# A nanobody against an actinomycete VOC domain-containing protein

Target, a VOC domain-containing protein from Actinomycetes: MIRLRDVTYLVRDHAEALEFFVDALGFAVRQDETFDGGWRRVVVGPPGGGTGLVLALADDGAPVGRQAGTDVAFFLETDDFAAQHERMLRHGVHFREEPRREPYGTVAIFEDLYGGAWDLIEPPSA

Starting binder, a 125-residue nanobody (VHH): QVQLQESGGGTVQPGGSLKLSCSAAPESGVIINAMGWFRQAPGQEREFVAGIRREGDRTYYADSVKGRFTISRDNAMNAVYLQMNSVKAEDTAVYYCAARLRFRSVRRIEGYQYWGQGTQVTVSS

The predicted pose of the binder on its target:
Amino acid sequence: MIRLRDVTYLVRDHAEALEFFVDALGFAVRQDETFDGGWRRVVVGPPGGGTGLVLALADDGAPVGRQAGTDVAFFLETDDFAAQHERMLRHGVHFREEPRREPYGTVAIFEDLYGGAWDLIEPPSA
Amino acid sequence: QVQLQESGGGTVQPGGSLKLSCSAAPESGVIINAMGWFRQAPGQEREFVAGIRREGDRTYYADSVKGRFTISRDNAMNAVYLQMNSVKAEDTAVYYCAARLRFRSVRRIEGYQYWGQGTQVTVSS
């Protein structure tokens, strides 16, 4: 069987990206190692596990914040929308909309530190 | 929604020091996420110098000033400061204070919505 282990998230600076994901979103650092040649491997993800983000330093021409063009690139699930939403607002995370109730849950689009679009989703209760 | 005012500019000799201040007056209910210093020399584009976030102690510097300049703030982010040490002729510029409300990259000019009028720093012998 196979699993999607990690996806690449392009960054311009590890320190600012870690600040966004760890402080504003509440992610954990899963790996932060420097190898010979100076290459740094930084992986973050939700504390409960699942697919992680490899925070990869990008060249000037790379599509930082635009990895899905103008579409929503990532979907962050929470079991407590109100608490997660409040945390993100406290840290200055911009939400493009007020939370909506949909058949698939409570949802709102937010922007990451590069203006890239994400969904925050709480699925409906069982 | 945020008014910014720089002060402390002037003339300084190479190798000397100067401290810039920026006062912030946000409207009621407006919370500043980060503040930064930018500078513009004649004929040049405005460039990042230093930045600081309201949350945490994390500071950011352009490579050209790292180790020489220090950004700091008061607890309420009503003022930020730029301590300029070991100044060089290339530091001559108009220095602008800027503020951002959204969590964006501190280094990128596009993330800042509010700007002061600028204060001149001249490094001359």

The site on the target draws on helices (Glu16, Glu19, Phe20, Ala24, His91), strands (Glu111, Asp112, Gly115) and loops (Arg12, Asp13, Gly92, Val93, His94, Leu113, Tyr114). It mixes acidic side chains with aromatic and aliphatic ones. Residues are numbered sequentially along each chain, not by an antibody scheme.

All structures and changes in binding described here are computed, and none has been checked by measurement. Each trial modifies the current lead, meaning the best design up to that point. The first lead is the starting nanobody, which cannot be placed on the target with confidence.

## Trial 1: Arg102→Tyr

With Arg102→Tyr in CDR3, the nanobody likely ranks above the starting design as a binder. The new tyrosine packs against the target's His94. An aromatic ring is a plausible partner for a histidine and is less flexible than arginine, though the uncertain starting pose leaves no old contacts to compare. This variant becomes the current lead.

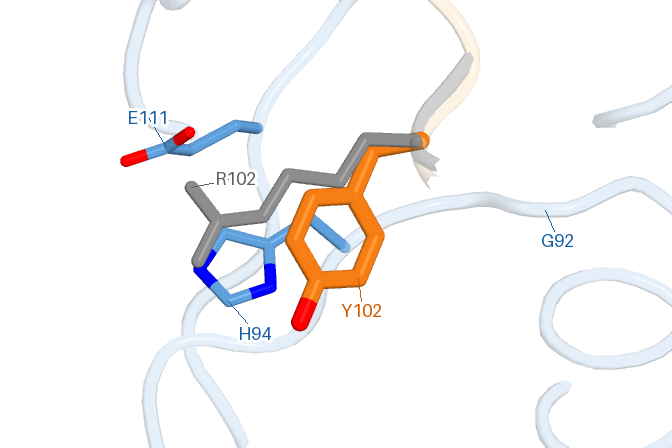
Arg102→Tyr near the target's Gly92, His94 and Glu111, with the old side chain in gray, the new one in orange and target residues in blue. Only one of the repeated predictions is pictured each time, with dashes for its possible hydrogen bonds; the text goes by what most predictions agree on, which may be fewer bonds.

## Trial 2: Tyr60→Arg + Tyr102→His

If you make Tyr60→Arg + Tyr102→His, predicted binding drops sharply. In the lead, Tyr60 of CDR2 rests on the target's Glu16 and hydrogen-bonds to Glu19, while Tyr102 lies against His94. The variant has no reliable pose. Arginine might seem a natural match for two glutamates, but the pair of mutations removes tyrosine contacts in two loops at once, and the loss cannot be assigned to either. Both tyrosines stay.

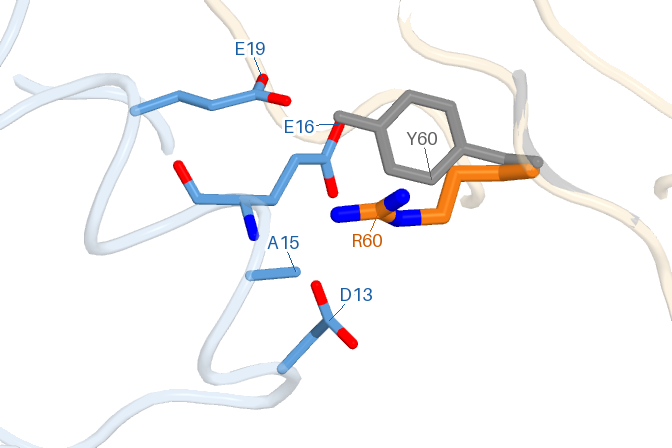
Tyr60→Arg, with the variant laid onto the earlier design's pose, near the target's Asp13, Ala15, Glu16 and Glu19.

## Trial 3: Ser28→Pro

In silico, Ser28→Pro should leave affinity about where it is. This CDR1 position makes no lasting contact with the target as either serine or proline, so any stiffening of the loop probably has little bearing on the interface. The lead keeps its serine.

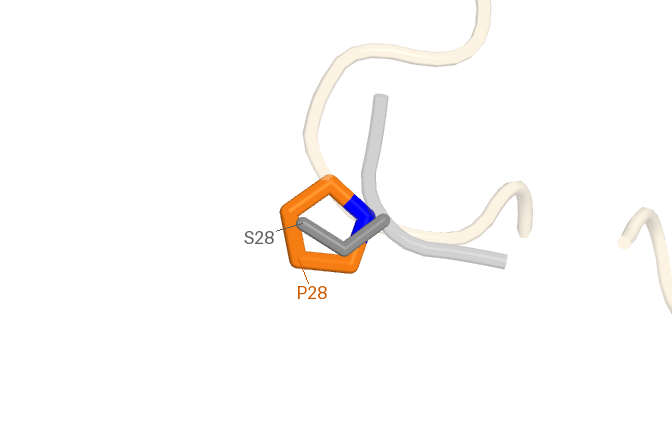
Ser28→Pro, with no target residue close enough to be drawn.

## Trial 4: Arg100→Gln + Ile109→Ala

It seems that Arg100→Gln + Ile109→Ala favors predicted binding. Neither CDR3 position touches the target consistently, before or after. The contacts that change are in CDR2, where Glu55 gains a hydrogen bond to the target's His91 and Arg53 loses its salt bridge to Glu16. Removing a charge and a bulky side chain may let CDR3 settle differently, but the contacts do not clearly explain the gain, and neither mutation can be credited alone. Both enter the current lead.

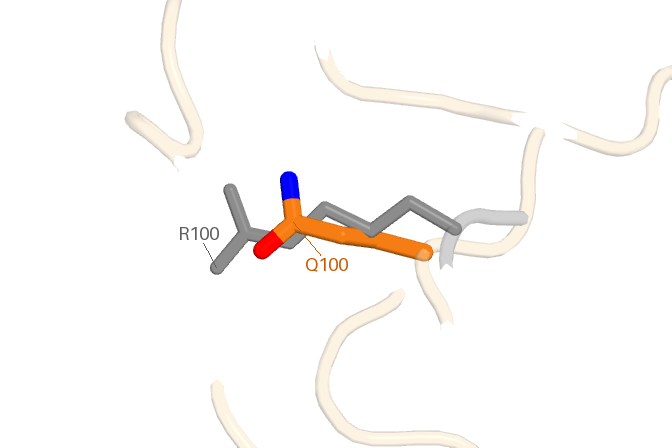
Arg100→Gln, with no target residue near enough to appear.

## Trial 5: Tyr60→Phe + Leu101→Ile

With Tyr60→Phe + Leu101→Ile, the nanobody likely binds about as well as the current lead. Phe60 still packs on the target's Glu16 but, lacking a hydroxyl, loses the hydrogen bond to Glu19. Binder residue 101 only grazes Gly92 as either leucine or isoleucine. Meanwhile, the binder's Arg53 regains its salt bridge to Glu16, which may offset the missing hydrogen bond. Neither mutation is kept.

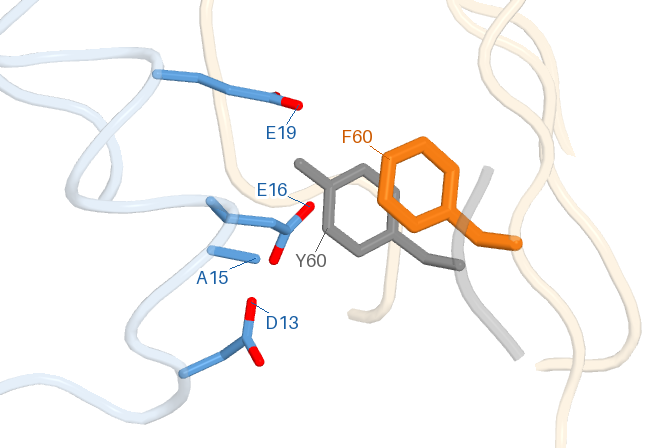
Tyr60→Phe beside the target's Asp13, Ala15, Glu16 and Glu19.

## Trial 6: Phe103→Ile

If you make Phe103→Ile, binding is expected to go down. Phe103 in CDR3 packs against the target's Glu19, Phe20, Ala24 and Leu113, and its backbone hydrogen-bonds to the backbone of Gly92. Isoleucine keeps that bond and the Phe20 contact, but trades the other packing partners for Gly92 and Val93. The bond from the binder's Glu55 to His91 also disappears. The shorter, branched side chain apparently cannot span this largely hydrophobic patch as the ring does. Phe103 stays.

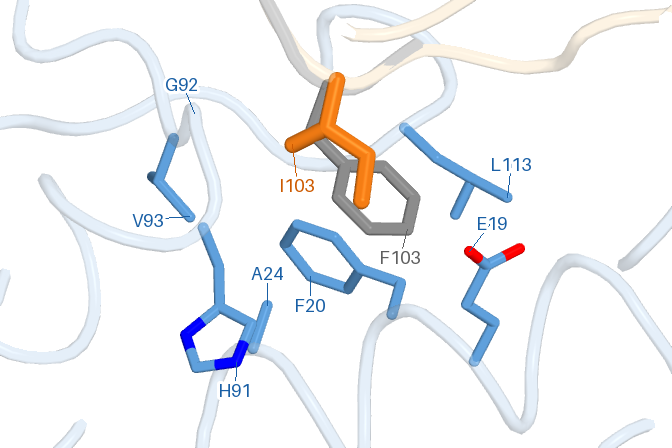
Phe103→Ile among the target's Glu19, Phe20, Ala24, His91, Gly92, Val93 and Leu113.

## Trial 7: Arg104→Phe + Ser105→Lys

In silico, Arg104→Phe + Ser105→Lys should lower affinity by a large margin. In the lead, Arg104 packs on the target's Glu111 and Leu113, forms a salt bridge with Glu111 and hydrogen-bonds to the Asp112 backbone. Ser105 hydrogen-bonds to Glu16, packs on Tyr114 and makes a backbone-to-backbone bond with Leu113.

The variant cannot be placed with confidence. Phenylalanine cannot supply arginine's polar contacts, and lysine may be too long for a position so close to the target's backbone. Either or both could be responsible, and the lead is unchanged.

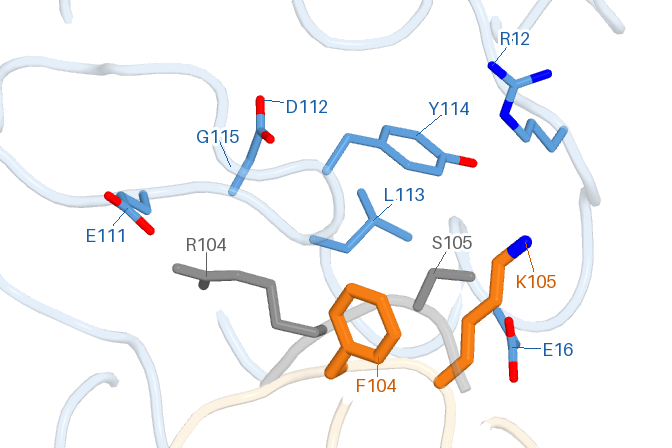
Arg104→Phe + Ser105→Lys near the target's Arg12, Glu16, Glu111, Asp112, Leu113, Tyr114 and Gly115.

## Trial 8: Phe103→His + Arg104→Met

It seems that Phe103→His + Arg104→Met makes little difference to predicted binding. His103 loses the target's Ala24 and Leu113, but still packs on Glu19 and Phe20 and keeps the backbone bond to Gly92. It also packs on Gly92 and hydrogen-bonds to the His91 backbone. Met104 gives up the contacts with Glu111 and Asp112 and lies against Leu113 and Tyr114. Further along CDR3, Arg108 picks up Tyr114 and is no longer close to the like-charged Arg12.

Gains and losses appear to balance. This suggests that another flat ring can serve at 103, and that the Glu111 salt bridge is dispensable in this combination. The pair is not carried forward.

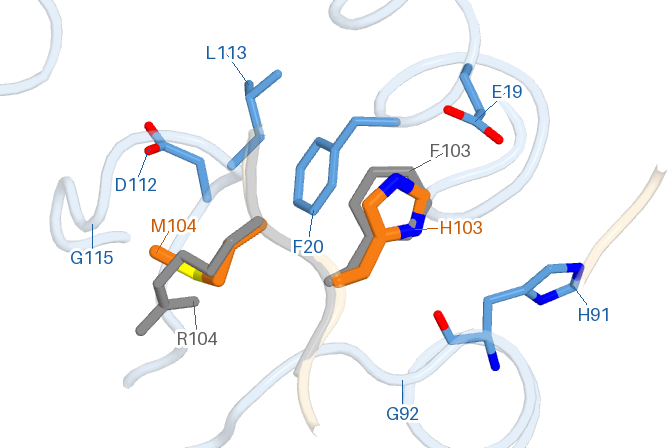
Phe103→His + Arg104→Met with the target's Glu19, Phe20, His91, Gly92, Asp112, Leu113 and Gly115.

## Trial 9: Gln113→Asp

With Gln113→Asp, the nanobody likely outranks the current lead as a binder. This CDR3 position has no persistent target contact in either form, yet several contacts appear elsewhere. The binder's Arg53 forms its salt bridge to Glu16, Tyr60 adds packing on Glu19, and Arg108 packs on Arg12. The effect is presumably indirect, perhaps through the shape or charge balance of an arginine-rich loop. Asp113 joins the lead.

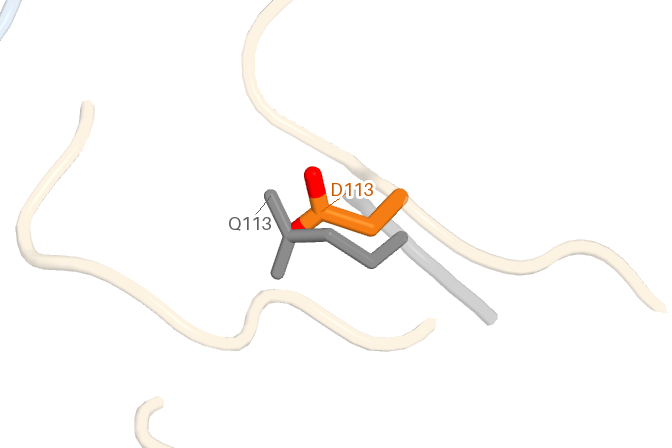
Gln113→Asp in the binder, with no target residue close enough to be shown.

## Trial 10: Tyr60→Phe

If you make Tyr60→Phe by itself, modelled binding weakens. Tyr60 now packs on the target's Glu16 and Glu19 and hydrogen-bonds to Glu19, whereas phenylalanine retains only Glu16. The binder also loses a salt bridge from Arg58 to Asp23 and the packing of Arg108 on Arg12.

The hydroxyl therefore seems useful against this acidic helix. In trial 5, its removal came with a second mutation and a recovered Arg53 salt bridge, which may have masked the cost. Here the lead already has that bridge. Tyr60 stays.

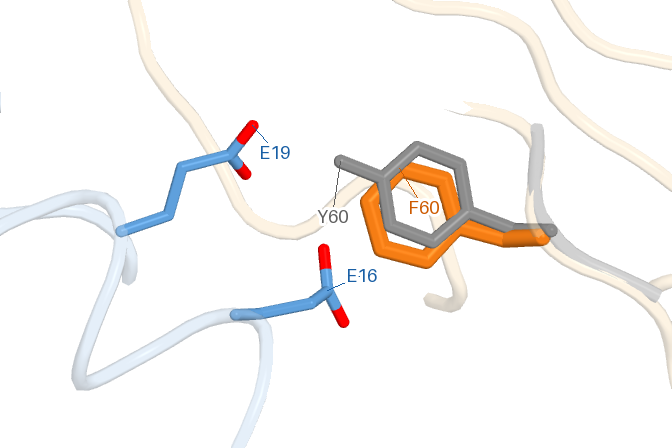
Tyr60→Phe next to the target's Glu16 and Glu19.

## Trial 11: Ser105→Ala

In silico, Ser105→Ala should raise affinity. Alanine gives up serine's hydrogen bond to the target's Glu16 but preserves the backbone bond with Leu113 and the packing on Tyr114. Glu16 gains a new partner in the backbone of the binder's Arg107. A plausible reading is that a methyl group suits this close approach while leaving Glu16 free to engage the CDR3 main chain. Ala105 is carried forward.

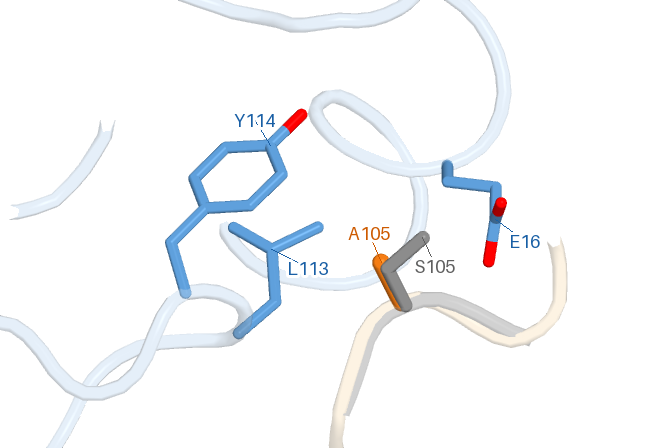
Ser105→Ala beside the target's Glu16, Leu113 and Tyr114.

## Trial 12: Phe103→Ile

It seems that Phe103→Ile, placed in the updated lead, is unfavorable to predicted binding. As before, isoleucine packs on the target's Phe20, Gly92 and Val93 and holds the backbone bond to Gly92, but loses Glu19, Ala24 and Leu113. The binder's Arg107 gains a salt bridge to Asp13, while Arg53 loses its bridge to Glu16 and Tyr60 no longer packs on Glu19. The same local loss in two backgrounds points to the side chain's fit, and Phe103 is retained.

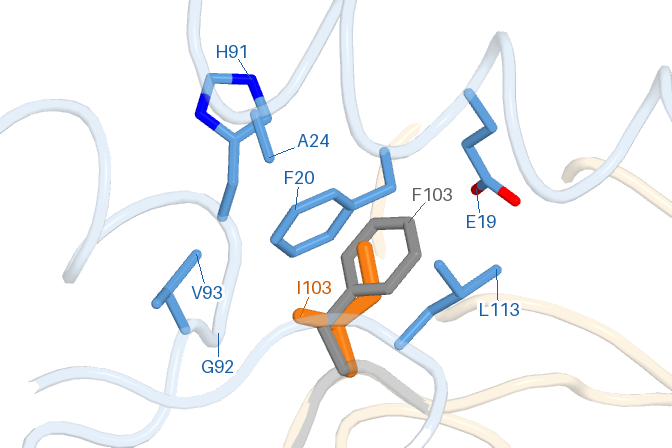
Phe103→Ile with the target's Glu19, Phe20, Ala24, His91, Gly92, Val93 and Leu113.

## Trial 13: Phe103→Leu

With Phe103→Leu, the nanobody likely falls below the current lead as a binder. Leucine behaves like isoleucine, keeping the backbone bond and packing on the target's Phe20, Gly92 and Val93 while missing Glu19, Ala24 and Leu113. Moving the branch point does not help, so hydrophobicity alone appears insufficient. Phenylalanine and histidine both reach Glu19, which suggests that ring shape matters. The lead is unchanged.

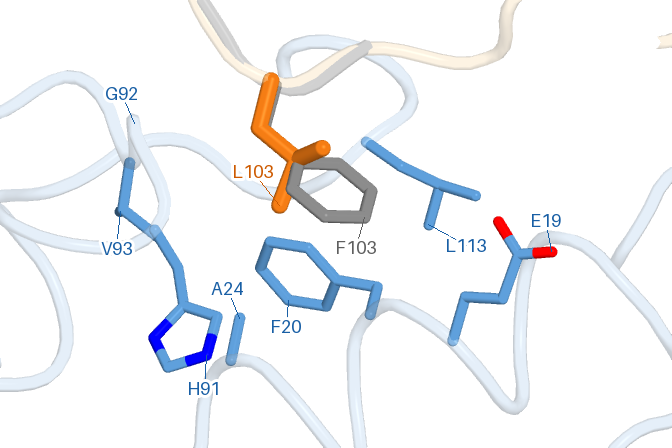
Phe103→Leu among the target's Glu19, Phe20, Ala24, His91, Gly92, Val93 and Leu113.

## Trial 14: Glu55→Gln + Arg108→Trp

If you make Glu55→Gln + Arg108→Trp, predicted binding stays roughly level. Glu55 packs on and hydrogen-bonds to the target's His91, whereas glutamine only brushes Arg90 and His91. Arg108 packs on Arg12 despite their shared positive charge. Tryptophan keeps that packing, removes the repulsion and adds Tyr114. A loss in CDR2 may be cancelling a gain in CDR3, but neither mutation is tested alone, and neither is kept.

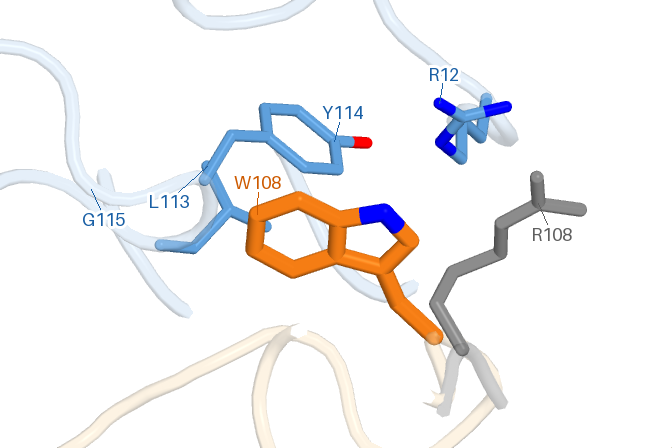
Arg108→Trp near the target's Arg12, Leu113, Tyr114 and Gly115.

## Trial 15: Ala105→Tyr

In silico, Ala105→Tyr should lower affinity. Tyrosine still packs on the target's Tyr114 but loses alanine's backbone bond with Leu113. In CDR2, Glu55 loses its hydrogen bond to His91 and Tyr60 its packing on Glu16. The bulky ring probably pushes CDR3 away from the target's backbone and shifts the binder. That reading fits the preference for alanine and is compatible with the result for the lysine-containing pair. Ala105 stays.

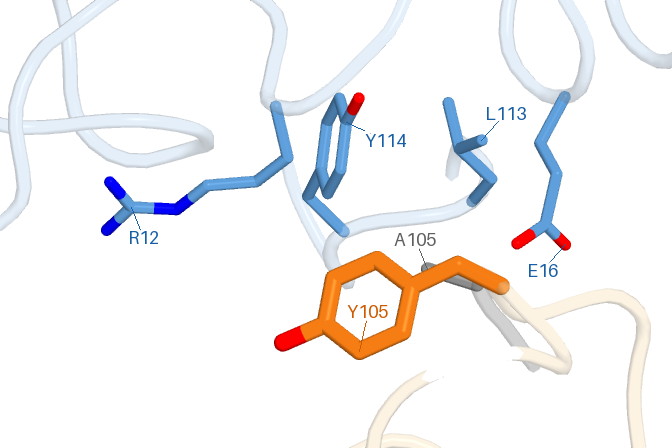
Ala105→Tyr beside the target's Arg12, Glu16, Leu113 and Tyr114.

## The resulting design

The best design overall is the lead from trial 11: QVQLQESGGGTVQPGGSLKLSCSAAPESGVIINAMGWFRQAPGQEREFVAGIRREGDRTYYADSVKGRFTISRDNAMNAVYLQMNSVKAEDTAVYYCAAQLYFRAVRRAEGYDYWGQGTQVTVSS

It carries Arg100→Gln + Arg102→Tyr + Ser105→Ala + Ile109→Ala + Gln113→Asp, all in CDR3. It is predicted to bind far better than the starting nanobody, and its modelled interface is confident.

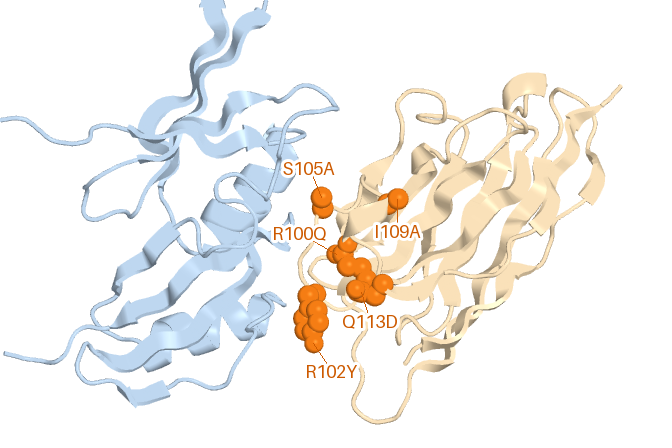
The whole final complex, with the target in pale blue, the binder in pale orange and the side chains that differ from the start as orange spheres.

## What this target wants from a binder

The predictions favor a CDR3 that combines aromatic packing with close backbone contact. The binder's Tyr102 covers the target's His94, and Phe103 spans Glu19, Phe20, Ala24 and Leu113. Position 104 suits a long, flexible side chain: arginine pairs with Glu111, and methionine is tolerated alongside His103. Position 105 does best small, with alanine packing on Tyr114. The binder's backbone bonds to Gly92 from 103, to Leu113 from 105, and to Glu16 from 106 and 107.

In CDR2, the predictions favor keeping Tyr60 with its hydroxyl on Glu19. Arg53 and Arg58 pair with the target's Glu16 and Glu19, and Glu55 bonds to His91, although the individual worth of these contacts is not established. Away from the contact surface, the Gln100 and Ala109 pair and Asp113 are also worth keeping.

The predictions argue against branched aliphatic side chains at 103, bulk at 105 and loss of the hydroxyl at 60. The largest predicted losses come from Tyr60→Arg + Tyr102→His and Arg104→Phe + Ser105→Lys, so adding positive charge near the target's glutamates does not appear to be enough to replace a side chain that already fits.